# Editing a nanobody against a clostridial rubrerythrin-domain protein

The target is a rubrerythrin diiron-binding domain-containing protein from Clostridium.

Target sequence: MDNLKAEVRKSFRTEMFAFGLYTVLGKQYKNFKPNFGEHLQEAGKQEHMHGRIFKHFYQKQYNIELKEEKVCIAVGKCVGHMLRPMPLNKKLKMISDNEAKVSVEIEKKIAEGGNKDYIKALKRILPDEIAHSKIYSEAFEAK

Starting nanobody, numbered sequentially along the chain: QVQLQESGGGLVQAGGSLRLSCAASGNKAAFYLMGWYRQAPGKEREFVAAIIDNGATSYADSVKGRFTISRDNAKNTVYLQMNSLKPEDTAVYYCASSGREYWGQGTQVTVSS

Computed backbone of the complex, before any changes:
């Protein structure tokens, strides 16, 4: 029970950070390929929705308000700006690797089972995280 | 466009070992995230193990320490080494790529007591 509480809060922070990061990268690389910036910003909106799903679960389950949404988003944006000198291919590979890792951890958590509402949330989020893991290959590898 | 072919299944006594292979062909982007799933009679398909092209792995708790997933990128092949097999490991094992997007036809693993 205590492990789940910390896990959900960490997931919430990570998703809000990712929303900020994708937002900045989408603006920085809007001219890289047609619709590429829009694709990154759409991925960011999905991360924002995931963060709100975790926030809702946490507040309902533990009757405690999570107030750090804006700060986590801002940190993500800041990191996006600080990473500007890094080549895009390296940034996207790192992002795709992290998204793939997140998706396999979700698979593991679903297989472990537990709180039914939490598992339902994970099943809702999983397809989006799998799609995000392909951002590098879709941008830099041949079809 | 993506084809996955499992092999290596069979009948083995409890405590024994099997090595499953999954040969992959088609769009290389689909092989970034590869995994093994299994389905026992009357049960839903469940996650077993996954591997990313950077080498990172994850396992279901029920197989951790007994199963090892690995990949050979030169051969576009993913392996599942299954040791210390138990009767509850009996299932059809499926290779999957891009998470749950593409599936092989499956290979039967039967563990006798």
């Amino acid at each position: 029970m205590d492990n789940l509480k910390a896990e959900v809060r960490k997931s919430f922070r990570t998703e809000m950070f990712a929303f900020g990061l994708y937002t900045v990268l989408g603006k920085q690389y809007k001219n890289f390929k047609p619709n590429f910036g829009e694709h990154l910003q759409e991925a960011g909106k999905q991360e924002h929705m995931h963060g709100r799903i975790f926030k809702h679960f946490y507040q309902k389950q533990y009757n405690i308000e999570l107030k750090e949404e804006k700060v986590c988003i801002a940190v993500g944006k800041c990191v996006g700006h600080m990473l500007r000198p890094m080549p895009l291919n390296k940034k996207l590979k790192m992002i795709s690797d992290n998204e793939a890792k997140v998706s396999v951890e979700i698979e593991k958590k679903i297989a472990e089972g537990g709180n039914k509402d939490y598992i339902k949330a994970l099943k809702r989020i999983l397809p989006d995280e799998i799609a995000h893991s392909k951002i590098y290959s879709e941008a830099f590898e041949a079809k | 466009q993506v084809q996955l072919q499992e092999s290596g299944g069979g009948l083995v006594q409890a405590g024994g070992s099997l090595r499953l292979s999954c040969a992959a062909s088609g769009n290389k982007a689909a092989f970034y995230l590869m995994g093994w799933y299994r389905q026992a009679p009357g049960k839903e398909r469940e996650f077993v193990a996954a591997i990313i092209d950077n080498g990172a792995t994850s396992y279901a708790d029920s197989v951790k320490g007994r199963f090892t997933i690995s990949r050979d990128n030169a051969k576009n092949t993913v392996y599942l080494q299954m040791n210390s097999l138990k009767p509850e490991d009996t299932a059809v094992y499926y290779c999957a790529s891009s998470g749950r997007e593409y599936w092989g036809q499956g290979t039967q693993v039967t563990v006798s007591s």

Every structure and binding outcome here is a computer prediction, and none has been measured.

## CDR1 and CDR2 around target A100 and V104

What is your estimate: does A56I in the binder's CDR2 improve, impair or maintain binding? It likely impairs it, severely. A56 has no steady partner on the target, and with isoleucine there the binder has no reliable pose. The added bulk may be awkward in this arrangement, but the contacts do not explain the loss.

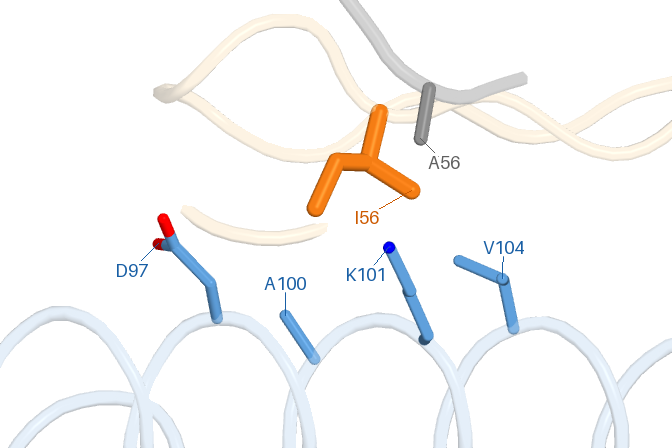
A56I is shown near target D97, A100, K101 and V104, with the old side chain gray, the new one orange and target residues blue. Dashes in these pictures mark polar contacts in a single prediction; the text follows the consensus of the predictions, so the two can differ.

Are A29N, Y32S and A50W together bad news for binding? Yes, predicted binding suffers badly. In the starting design, binder A29 only grazes the target, but Y32 lies against target S96, A100 and S133 and hydrogen-bonds to S96 and D97, while binder A50 rests on target V104. The variant finds no convincing placement. Losing the tyrosine ring or crowding V104 with tryptophan could each be responsible.

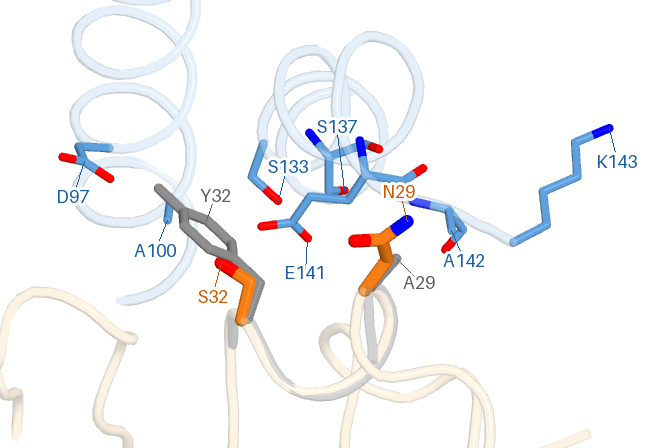
Y32S and A29N are laid onto the earlier pose, beside target D97, A100, S133, S137 and E141.

Would A50R with D53R compromise the binder's hold? Yes, the predicted hold is far weaker, and no pose can be trusted. One arginine brings a long, charged chain to where alanine meets the hydrophobic target V104. The other reverses the charge of binder D53, which forms a salt bridge with target K93. Either is a plausible cause.

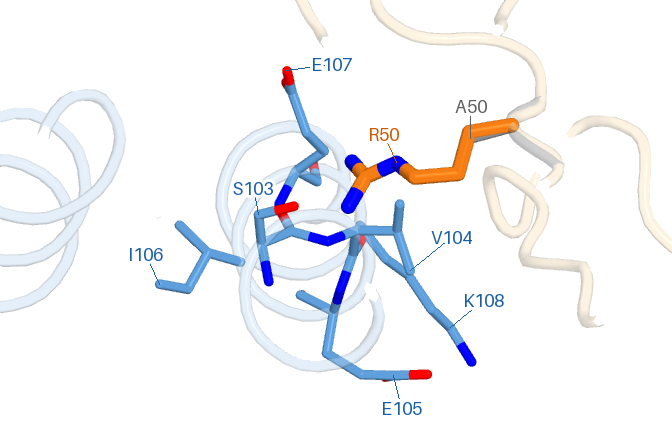
A50R is laid onto the earlier pose, near target S103, V104, E107 and K108.

Can you tell whether a variant with L33F and A50T binds less or more avidly than the running best? Far less avidly, by prediction. Binder L33 brushes target S103 and V104, and binder A50 also meets V104. With both enlarged, no dependable pose emerges. Tryptophan, arginine and threonine at position 50 all accompany large losses, which suggests a tight space, although none is tested alone.

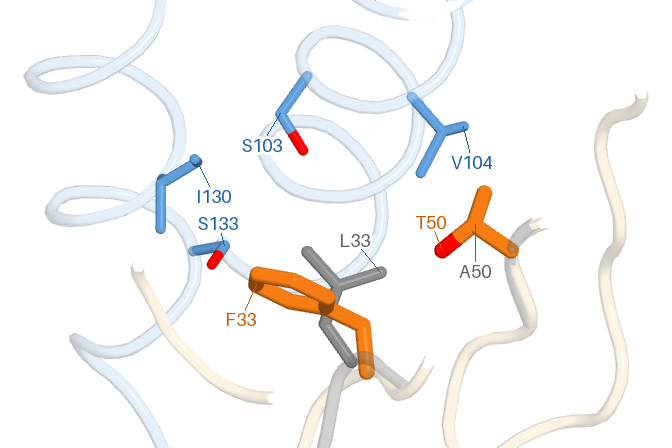
L33F and A50T are laid onto the earlier pose, with target S103, V104, I130 and S133.

## CDR3 and CDR1 near target I130 and K134

Does S98E in CDR3 make this a better binder? No, it is predicted to be much worse, so the starting design remains the running best. The serine lightly touches target I130 and K134. A glutamate might seem a natural partner for that lysine, yet the variant has no credible pose. Perhaps its length and charge sit poorly beside the hydrophobic I130.

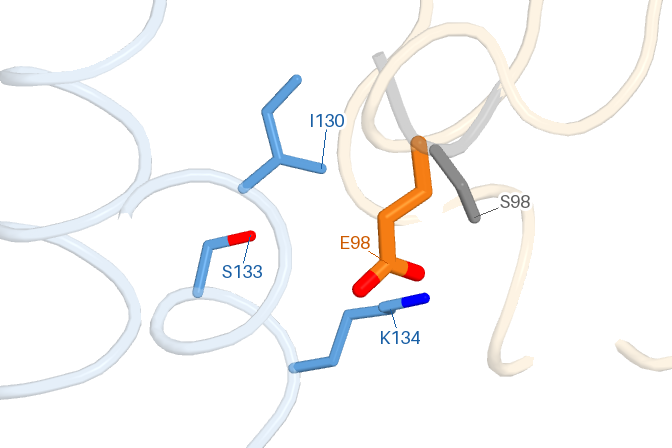
S98E is laid onto the earlier pose, next to target I130, S133 and K134.

Is Y32I with S98N an upgrade over the running best? Yes, it is a predicted upgrade, and both edits are carried forward. The binder shifts on the target. Position 32 gives up the tyrosine's hydrogen bonds to target S96 and D97, and the isoleucine settles against target I130 and K134, whose hydrocarbon portions suit it. Binder N98 has no steady contact.

In the new pose, binder L33 sits firmly against target S103, V104 and E107. Meanwhile, framework residues Y37 and F47 stop packing against E107, and binder D53 loses its salt bridge to target K93. A better nonpolar fit of CDR1 may outweigh these losses, but neither edit can be credited alone.

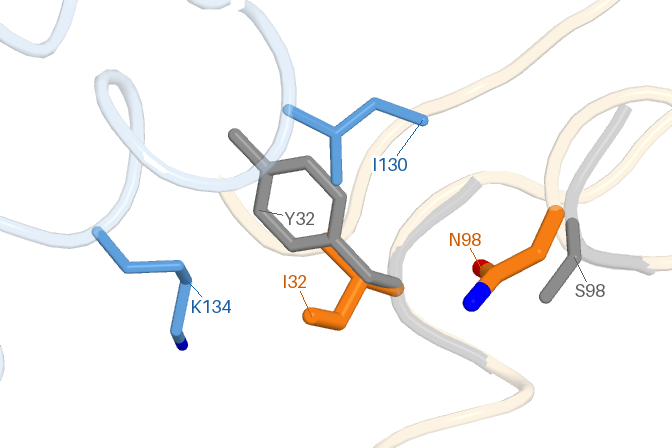
Y32I and S98N are shown with target I130 and K134, the old binder laid onto the new pose.

Do you expect L33A to improve, impair or maintain binding? It likely impairs it, by a wide margin. In the running best, this CDR1 leucine spans target S103, V104, E107 and I130. Alanine's methyl group probably cannot fill that space, and the variant has no reliable pose. As a lone edit, it is good evidence that the leucine supports the modelled interface.

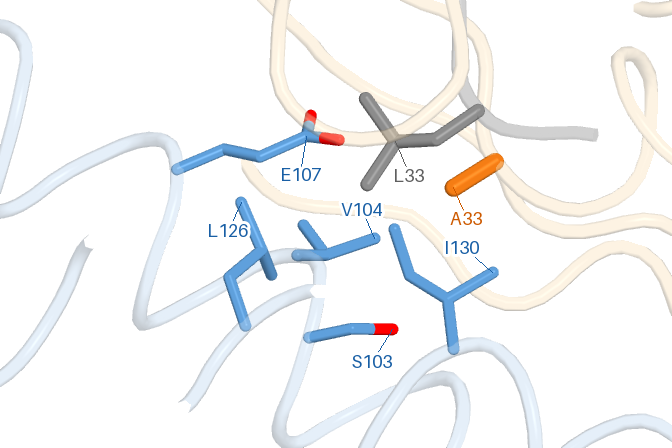
L33A is shown among target S103, V104, E107, L126 and I130.

Frankly, do I32Q, I52Y and G99K spell trouble? Yes, predicted binding falls steeply, leaving no clear placement. Glutamine makes binder position 32 polar where it meets target I130 and K134. Tyrosine adds bulk where binder I52 meets target A100 and V104. Lysine replaces a glycine that only skims target E107 and L126. With all three loops altered, the blame cannot be assigned.

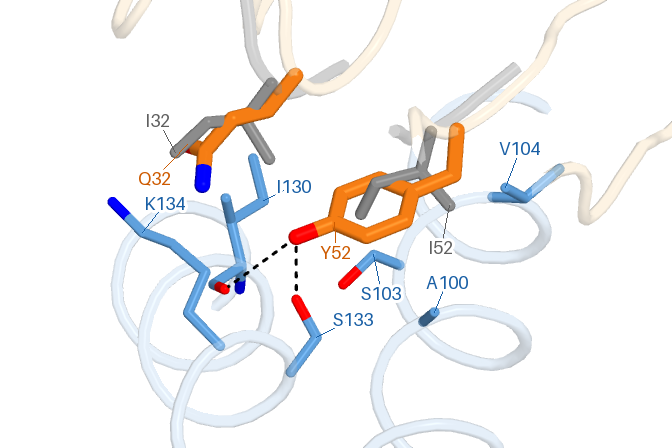
I52Y and I32Q are shown with target A100, V104, I130 and K134.

## CDR2 and its neighbors near target D97 and K101

Would I51Y, N54Y and T57I loosen the binder's grip? Yes, the modelled grip is far weaker. Binder positions 51 and 57 make only glancing contact with target V104, before and after. Position 54 changes more, trading asparagine's hydrogen bond to target D97 for tyrosine packing against target K134 and S137, with a hydrogen bond to S137.

Binder I52 gains target I130, but binder D53 and S58 lose their packing against target K134 and K108, respectively. S58 also moves its hydrogen bond from the backbone of target V104 to E105. The new contacts apparently fail to repay what is disturbed.

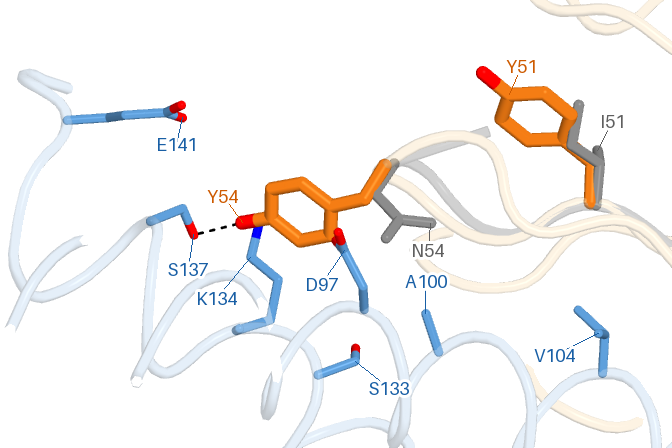
N54Y and I51Y are shown with target D97, V104, K134 and S137.

Would you say a variant with L33W, I52L and A56D binds less or more avidly than the running best? Less avidly, the prediction says. Locally, each edit looks reasonable: binder W33 keeps the leucine's partners, L52 adds contact with target K101, and D56 forms a salt bridge to that lysine.

The pose shifts, however. Binder Y37 and F47 return to packing against target E107, and binder D53 leaves target K134 for K93, all as in the starting design. Binder I32 also loses target I130. Together, the edits may partly undo the earlier, favorable shift.

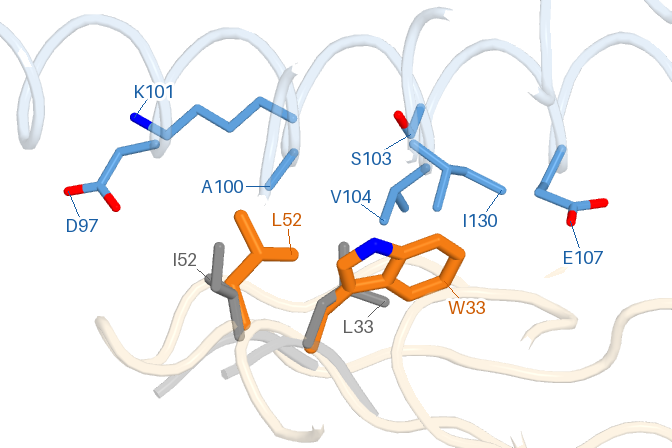
L33W and I52L are shown with target A100, K101, V104, E107 and I130, the old binder laid onto the new pose.

## CDR3 near target L126 and P127

Does G99E make the nanobody a better binder? Yes, it is predicted to, and the edit joins the running best. Glycine hardly reaches target E107 and L126, whereas glutamate lies against target P127, although binder R100 loses its packing with target I110. No new salt bridge appears, so the gain may come from the glutamate's methylene groups covering the proline ring, or from a less flexible loop.

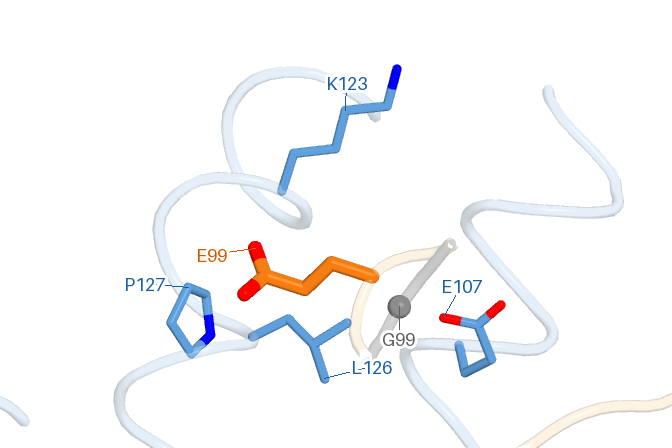
G99E is shown near target E107, K123, L126 and P127.

## CDR2 along the target helix from A100 to K108

Is S58Q with Y59F a step up from the running best? No, it is a large predicted downgrade, with no trustworthy pose. Binder S58 nestles against target V104 and K108 and hydrogen-bonds to the V104 backbone. Binder Y59 bonds to K108 through its own backbone, which phenylalanine could also do. That casts suspicion on the longer glutamine, though the lost tyrosine hydroxyl may matter too.

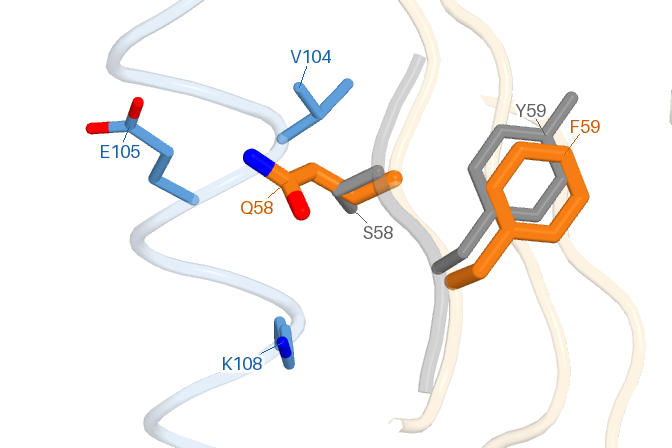
S58Q and Y59F are shown beside target V104, E105 and K108.

What about S58A alone: does it improve, impair or maintain binding? It likely maintains it, and the running best keeps its serine. Alanine loses the hydrogen bond but still rests against target V104 and K108. Small size therefore seems to matter more here than the hydroxyl.

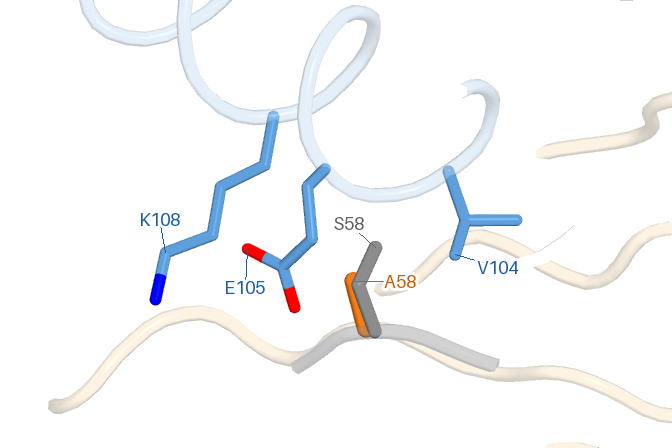
S58A is shown beside target V104, E105 and K108.

Is I52V bad news for binding? No, the predicted effect is about neutral, and the running best is unchanged. The shorter valine keeps target A100 but lets go of V104, and binder S58 loses its packing against target K108. A branched hydrophobic side chain on A100 appears to be enough.

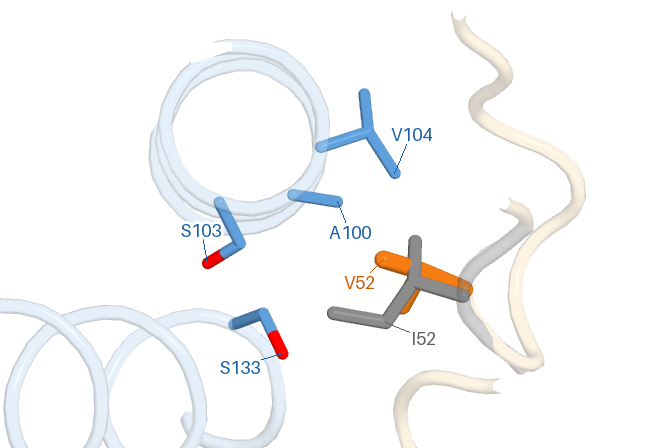
I52V is shown with target A100, S103, V104 and S133.

Would the binder edits I52V, A56I and E101K together compromise the hold? Unlikely: it is predicted to tighten, and all three are kept. Binder V52 again touches target A100, while I56 puts a larger hydrophobic side chain where alanine meets target A100 and K101. The binder's own residue 101, in CDR3, has no steady contact before or after. Binder N98 gains packing against target I130, and binder S58 exchanges its bond to the target V104 backbone and its K108 contact for a hydrogen bond to target E105.

Since I52V alone is neutral, the gain presumably involves the other edits or the combination. Recall that A56I alone is very damaging in the starting design, where position 56 has no steady partner. Its effect seems to depend on the pose and its neighbors.

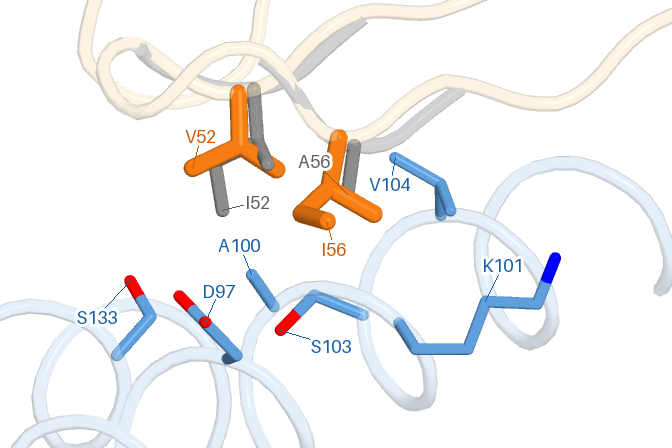
A56I and I52V are shown with target D97, A100, K101 and V104.

## The whole interface

The best design overall carries Y32I, I52V, A56I, S98N, G99E and E101K. It has a confidently modelled interface and is predicted to bind far better than the start.

Final sequence: QVQLQESGGGLVQAGGSLRLSCAASGNKAAFILMGWYRQAPGKEREFVAAIVDNGITSYADSVKGRFTISRDNAKNTVYLQMNSLKPEDTAVYYCASNERKYWGQGTQVTVSS

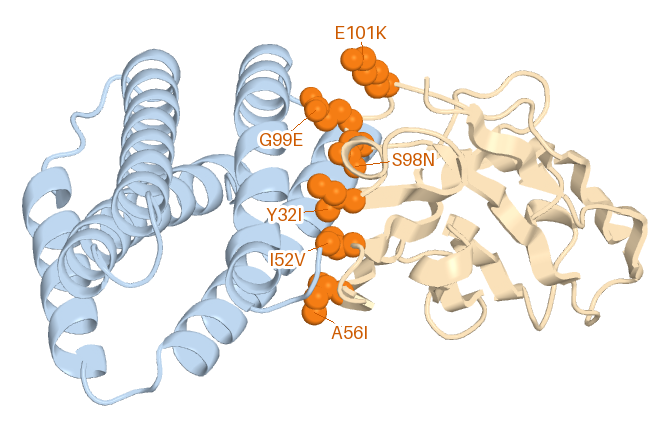
The final complex is shown with the target pale blue, the binder pale orange and the side chains that differ from the start as orange spheres.

So what does this target want from a binder? The predictions favor aliphatic side chains over its helical surface around A100, V104 and I130. On the binder, that means isoleucine at 32, leucine at 33, and valine or isoleucine at 52, with isoleucine at 56 supported only in the final combination. Positions 50 and 58 do best small, and glutamate at 99 reaches target L126 and P127.

Polar contacts surround this core, though their individual worth is untested. Binder D53 and D61 pair with target K134 and K108, binder Y37 and R100 engage target E107, and binder N54 hydrogen-bonds to target D97.

The predictions disfavor trimming L33 to alanine and, at least in the starting pose, placing glutamate at 98. Variants with several edits also warn against polar residues at 32, larger ones at 50 or 58, and aromatic rings at 33, 52 or 54.